# A minibinder against Psychrobacillus ElaA

The binder covers a surface of the ElaA protein from Psychrobacillus that is built largely from loops and strands, with aromatic side chains lying among acidic ones. The binder has 79 residues and meets this surface with its third and fourth helices and its C-terminal tail. All structures here are predictions, and the binding outcomes are computed from them, not measured.

Target sequence: MVTELLKFQEFSIERLYEVLKLRVDVFVIEQNCAYPELDAFDQYAMHLLFIEQDEVIAYSRIFPPGEMYEECTIGRVIVKEKARGKGLAKQLMQKSIDEAERLWGVDRIKICAQSHLENLYSSLGFECTSDEFLEDGIPHIYMIRKKHSN

Starting binder sequence: MSEAERRLRRDILRFLASIDLPEDARRQILRELAGEPLTREAGRRIARILARHGTDRDRRRIIKILIKHGRLSPRAFAL

Predicted complex (target, then binder):
């Protein structure tokens, strides 16, 4: 498995199309939610790819502080169905956290998580910071991870 | 109307005053602002109006306003 961290401008055309198709297939089609998934923020994000046999099998989009939220944030988290059940979601999130800390020295990361995934993100040091709310009928919470003090 | 709701509406009205939109689109957004409270559903409708009629910069600006005020969140994780 190969890991790549890309700026928007570093994508090949073919890799960019693959990533955007994967996002639309998951967030619009699989989740049956019509919304403009290409939101004009991709040009200002880092894109983390897990690649196996020249195929993107996991993906996240990472923003520096101030771009989407005041805090650094990680979103658009995908693990392809064929790659699920192998702990890749936790690995992808841990790598996203590590790269954000390396790139920007962040002390907090904020996410908007589906409520049923709270335990996964808690295992990575995220703590719930909001009441549950519905987004497109799906329960969500905000969570924040603080960098450990040494 | 709460102070938080007033701040949300002020931010959207200032934003609208700073951009070009077709008059129909502007009226649709103003109609959403007339509702109390401004719901997450209304926030999504406003974001979609800007996706159709605004520049990419305008779209990013309205998204950030709506996120700041809790009327929009980024799409959640798919696992």
């Amino acid at each position: 498995m190969v890991t790549e961290l890309l700026k928007f401008q570093e994508f090949s055309i073919e890799r960019l199309y693959e990533v955007l198709k994967l996002r639309v297939d998951v967030f619009v089609i699989e989740q049956n939610c019509a919304y403009p998934e290409l939101d004009a923020f991709d040009q200002y994000a880092m894109h983390l790819l897990f690649i196996e046999q020249d195929e993107v099998i996991a993906y996240s989009r990472i923003f520096p502080p101030g771009e989407m939220y005041e805090e650094c944030t990680i979103g658009r988290v995908i693990v392809k169905e064929k790659a699920r059940g192998k702990g890749l979601a936790k690995q992808l999130m841990q790598k996203s956290i590590d790269e954000a800390e390396r790139l920007w020295g962040v002390d907090r990361i904020k996410i908007c998580a589906q409520s049923h995934l709270e335990n996964l993100y808690s295992s990575l040091g995220f703590e719930c910071t909001s009441d549950e709310f519905l987004e497109d009928g799906i329960p969500h919470i905000y969570m924040i991870r603080k960098k450990h003090s040494n | 109307m709460s102070e938080a709701e007033r701040r949300l509406r002020r931010d959207i009205l200032r934003f609208l005053a700073s951009i070009d939109l077709p008059e129909d689109a502007r009226r649709q957004i103003l109609r959403e602002l007339a509702g109390e409270p401004l719901t997450r559903e209304a926030g999504r409708r406003i974001a979609r109006i800007l996706a159709r009629h605004g520049t990419d910069r305008d779209r990013r600006r309205i998204i950030k306003i709506l996120i700041k005020h809790g009327r929009l969140s980024p799409r959640a994780f798919a696992l």

Each design is compared with the parent sequence, meaning the best one up to that point.

## L79Q

Against the parent sequence, L79Q is predicted to leave binding about unchanged. The leucine ends the binder's tail and rests against the target's A89 and L117, whereas glutamine only grazes target V79, Q114 and L117. Giving up this hydrophobic contact costs little, which suggests that the terminus is a weak anchor. The substitution is not kept.

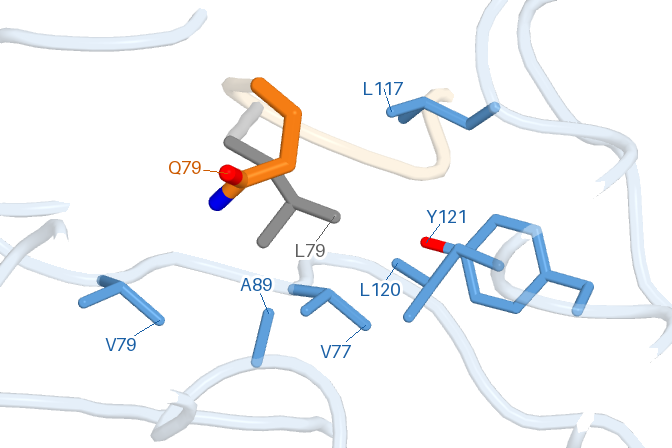
L79Q near target V77, A89, L117 and Y121, with the old side chain in gray, the new one in orange and target residues in blue. The close-ups each come from a single predicted structure, whose polar contacts are dashed; the text counts only contacts that most of the models share.

## A76M

The A76M design has predicted binding on par with that of the parent sequence. Alanine at this tail position hardly reaches the target. Methionine lies against target G75 and C112, and its backbone hydrogen-bonds to those of target R76 and V77. The added contacts bring no clear benefit, so alanine stays.

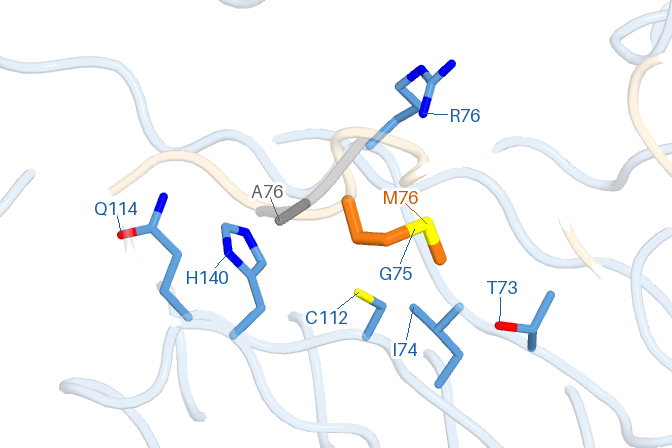
A76M with target G75, R76 and C112.

## D56E

Engineered into the parent sequence, D56E loosens predicted binding. Both aspartate and glutamate sit against target A40 from the binder's fourth helix. Elsewhere, binder K64 loses its hydrogen bond to the backbone of target G66, while binder R75 gains a backbone bond to target R76. Since the charge is the same, the extra length may be the problem, and the parent is retained.

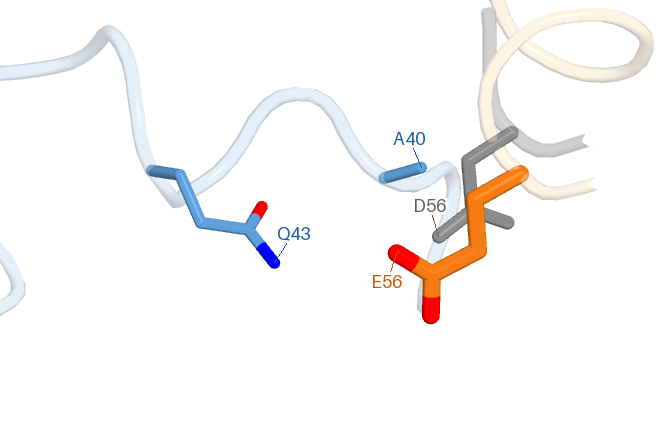
D56E beside target A40 and Q43.

## R60E

If R60E is made, the binder is expected to bind much worse. This fourth-helix arginine lies across target A40, F41 and Y44, hydrogen-bonding to the A40 backbone and to Y44. With glutamate, the model finds no reliable placement for the binder. Glutamate lacks arginine's reach and hydrogen-bond donors, and it may also be repelled by the target's nearby D39 and E67. Arginine stays.

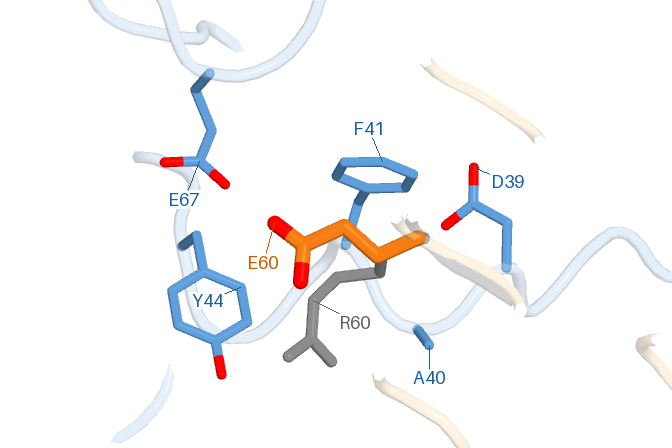
R60E, laid onto the earlier design's pose, with target D39, A40, F41, Y44 and E67.

## D56Y+R75F

Following D56Y+R75F, the target is predicted to be bound far worse than by the parent sequence. Binder D56 normally touches target A40. In the tail, R75 hydrogen-bonds to target Q31, leans on C33 and Y35, and forms a salt bridge with D136. With aromatic rings at both positions, the docking becomes too uncertain to read contacts from. This design cannot apportion the loss between the substitutions, and both are dropped.

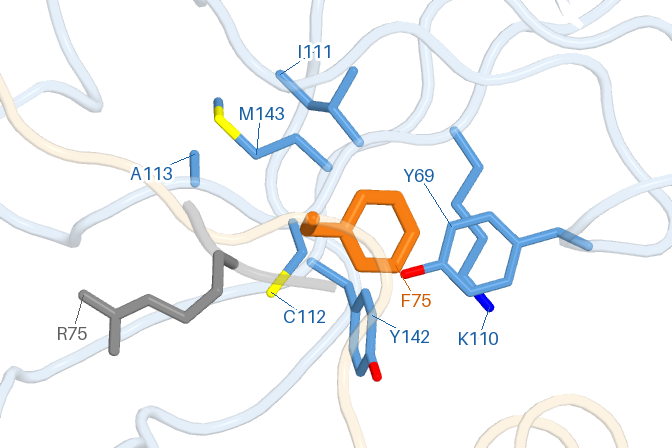
R75F, laid onto the earlier design's pose, with target Y69, I111, C112 and Y142.

## R59Q

For R59Q, the computed verdict is a gain. Arginine on the fourth helix hydrogen-bonds to the backbone of target P36 and L38 and rests against D39. Glutamine keeps only the D39 contact, while binder S73 settles against target E135. The contacts do not readily explain the improvement, though a shorter, neutral side chain may fit this loop more easily. R59Q becomes part of the parent sequence.

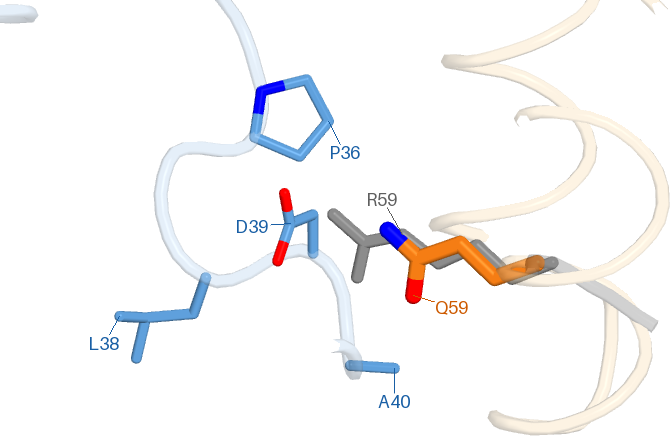
R59Q against target P36, L38, D39 and A40.

## R44K+F77I

Compared with the parent sequence, R44K+F77I is predicted to give an essentially unchanged binder. On the third helix, lysine reproduces arginine's salt bridges to target E135 and D136. In the tail, isoleucine keeps phenylalanine's contacts with target V77, L117 and Y121 and its backbone bond to Q114, but no longer reaches L120. Each substitution preserves the general chemistry of its position, and neither is carried forward.

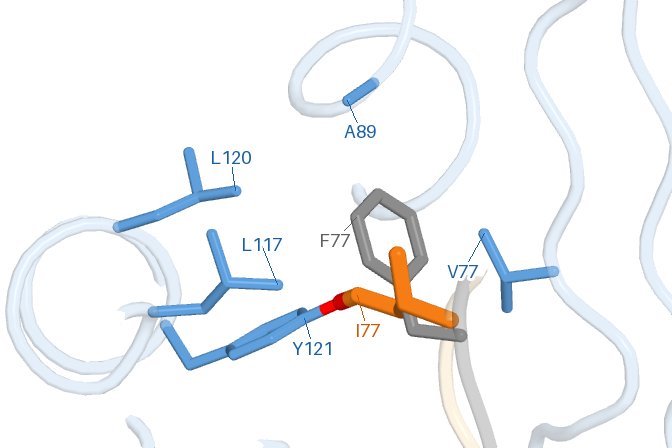
F77I among target V77, L117, L120 and Y121.

## R44Q

With R44Q, modelled binding is level with that of the parent sequence. The binder's salt bridges to target E135 and D136 give way to hydrogen bonds with the same residues. A positive charge therefore seems unnecessary here, perhaps because exposed ion pairs gain little in competition with water. The parent stands.

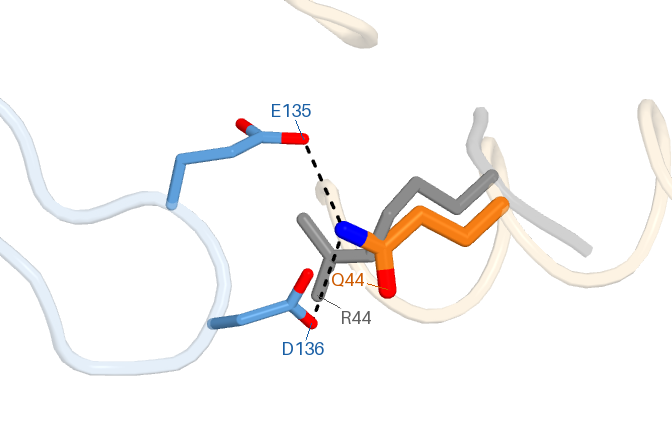
R44Q facing target E135 and D136.

## R75K

Introducing R75K preserves predicted binding. Lysine retains arginine's salt bridge with target D136, its contact with F27 and its backbone bonds to target R76. It gives up the hydrogen bond to Q31 and trades contact with C33 for Y35. Arginine's branched guanidinium tip appears dispensable, but lysine offers no advantage and is not adopted.

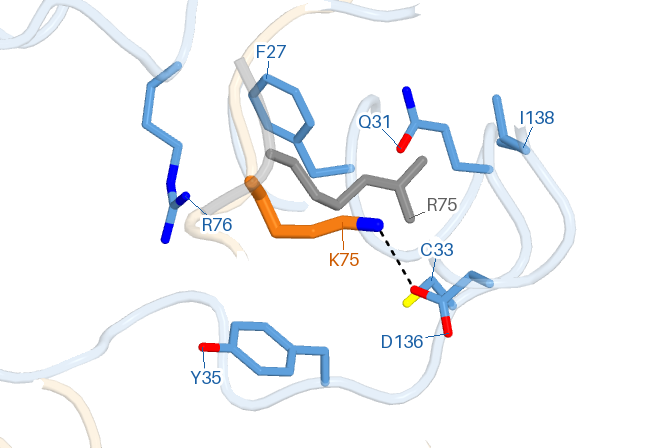
R75K with target F27, Q31, Y35, R76 and D136.

## D56Y

If D56Y is made alone, the binder is expected to bind worse. Tyrosine touches target A40 just as aspartate does, so the contacts do not explain the loss. Together with D56E, the result suggests that this position disfavors larger side chains, charged or not. The milder drop than with D56Y+R75F hints that R75F added to that loss, although the parent has since changed. Aspartate is retained.

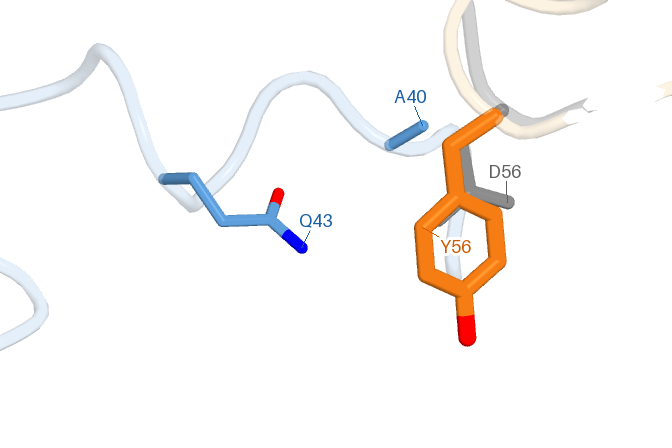
D56Y beside target A40 and Q43.

## R44A+L79I

After R44A+L79I, the target is predicted to be bound about as well as by the parent sequence. Alanine abandons the salt bridges to target E135 and D136 and makes no lasting contact, and binder R48 loses its bond to the backbone of target A34. Isoleucine at the terminus touches target A89 as well as L117. Either the salt bridges matter little or the isoleucine compensates for them. The pair is not kept.

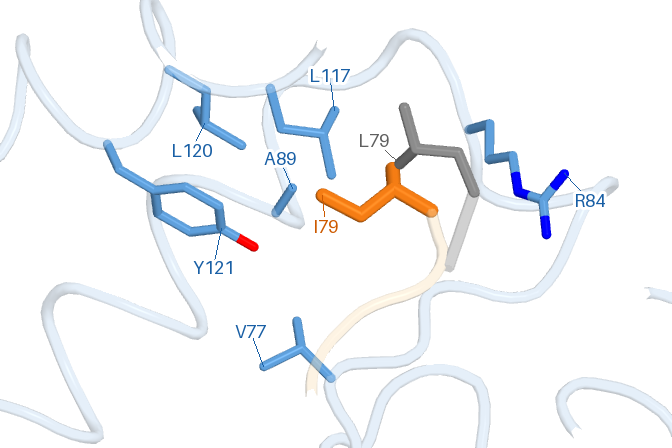
L79I, from R44A+L79I, near target V77, A89, L117 and Y121.

## L79I

For L79I alone, the computed verdict is neutral. Isoleucine again adds target A89 to the leucine's contact with L117, with no clear benefit. Compensation in the preceding design thus looks unlikely, and the salt bridges from binder R44 appear expendable. The parent is unchanged.

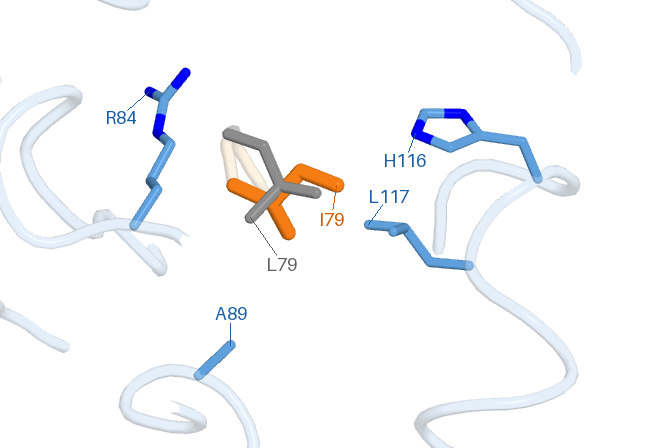
L79I with target R84, A89, H116 and L117.

## L79V

Against the parent sequence, L79V is predicted to make little difference. The shorter valine leaves target L117 and merely brushes R84 and Q114, while the binder's P74, R75 and A76 also shed contacts. With glutamine, isoleucine and valine all tolerated, the terminal side chain seems to contribute little. Leucine stays.

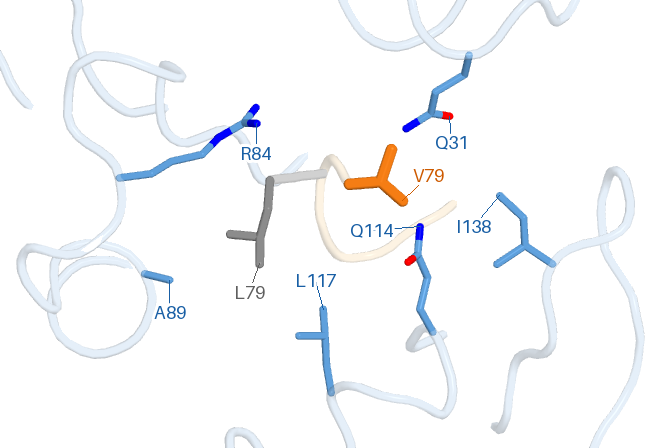
L79V near target R84, Q114 and L117.

## S73E+R75N

The S73E+R75N design has stronger predicted binding than the parent sequence. At binder position 73, glutamate keeps serine's hydrogen bond to target Y142, adds one to Y69, and lies against Y69, C112 and E135. Asparagine at 75 leaves arginine's partners, including target Q31 and D136, to hydrogen-bond with target R61 and rest against G75. Binder P74 gains contact with target Y35 and a backbone bond to target R76.

The tail appears to reseat, with a carboxylate well suited to accepting hydrogen bonds from tyrosine hydroxyls. Neither substitution is tested alone, so the credit belongs to the pair, and both enter the parent sequence.

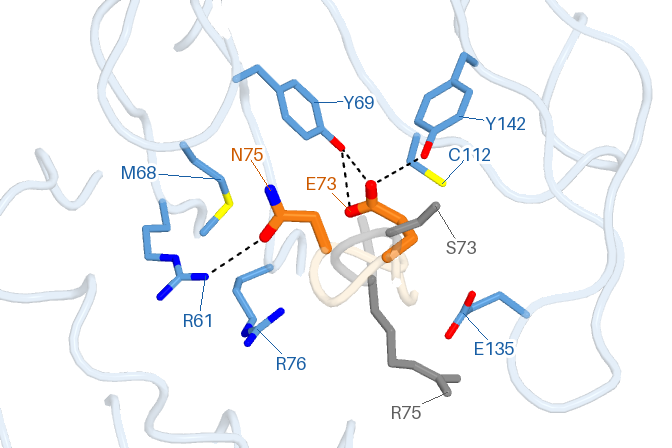
S73E+R75N with target R61, Y69, C112, E135 and Y142.

## F77A

Built into the new parent sequence, F77A roughly preserves predicted binding. The binder's phenylalanine contacts a broad patch that includes target I74, V77, I111, C112 and Y121. Alanine makes only a backbone hydrogen bond to C112, though binder N75 and L79 pick up contacts with target M68 and V77, respectively. Despite its extensive packing the ring seems dispensable, possibly because the flexible tail adjusts. The substitution is not carried forward.

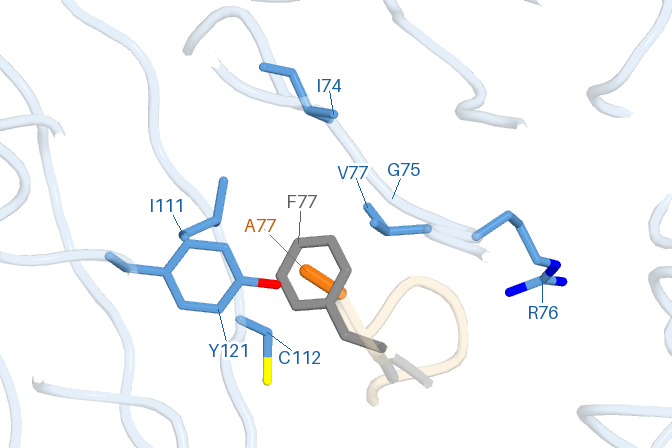
F77A with target I74, V77, I111, C112 and Y121.

## E73D

If E73D is made, the binder is expected to bind better. Aspartate keeps the hydrogen bonds to target Y69 and Y142, now also resting against Y142, and no longer touches E135. Binder N75 gains hydrogen bonds to target Y69 and T73. The shorter side chain may draw the tail closer to the tyrosines while keeping its charge clear of the acidic E135. The substitution is kept.

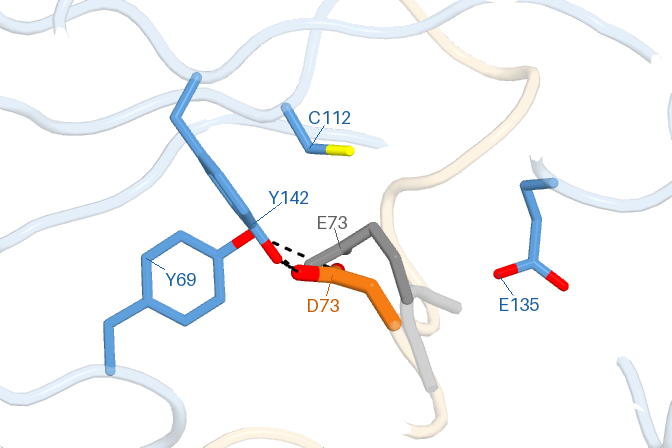
E73D with target Y69, C112, E135 and Y142.

## What ElaA wants from a binder

The best design carries R59Q, S73D and R75N relative to the start. It is predicted to bind far better than the starting sequence, with a confidently modelled interface.

Final binder sequence: MSEAERRLRRDILRFLASIDLPEDARRQILRELAGEPLTREAGRRIARILARHGTDRDQRRIIKILIKHGRLDPNAFAL

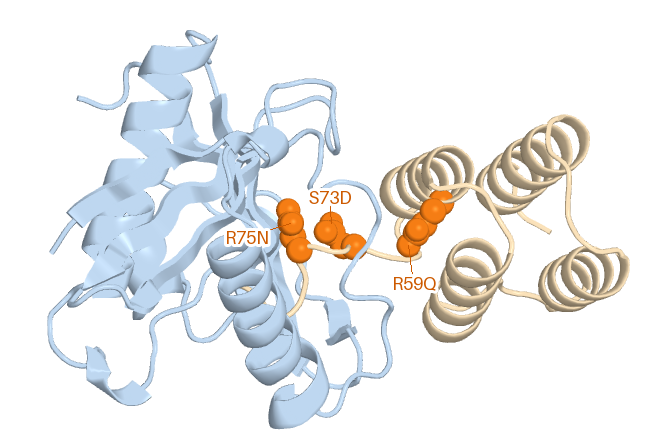
The whole final complex, with the target in pale blue, the binder in pale orange and side chains that differ from the start as orange spheres.

On the fourth helix, the predictions favor arginine at binder position 60 against target A40, F41 and Y44, a short aspartate at 56, and glutamine over arginine at 59. The binder's I63, K64 and I67 cover target F41, M68 and Y69, while R40, R48 and A51 on the third helix meet target F133, E135 and P36. These supporting positions are untested.

In the tail, the predictions favor compact polar residues: aspartate at 73, bonded to target Y69 and Y142, together with asparagine at 75, bonded to target Y69 and T73. Binder positions 44, 76, 77 and 79 tolerate the substitutions tried. The end of the tail also shifts between models, with binder F77 finishing near target Q31, I138 and H140, so its contacts are an uncertain basis for design.

The predictions argue against an acidic residue at binder position 60 and a larger side chain at 56. An aromatic ring at 75 is also suspect, though it is tested only alongside another unfavorable substitution.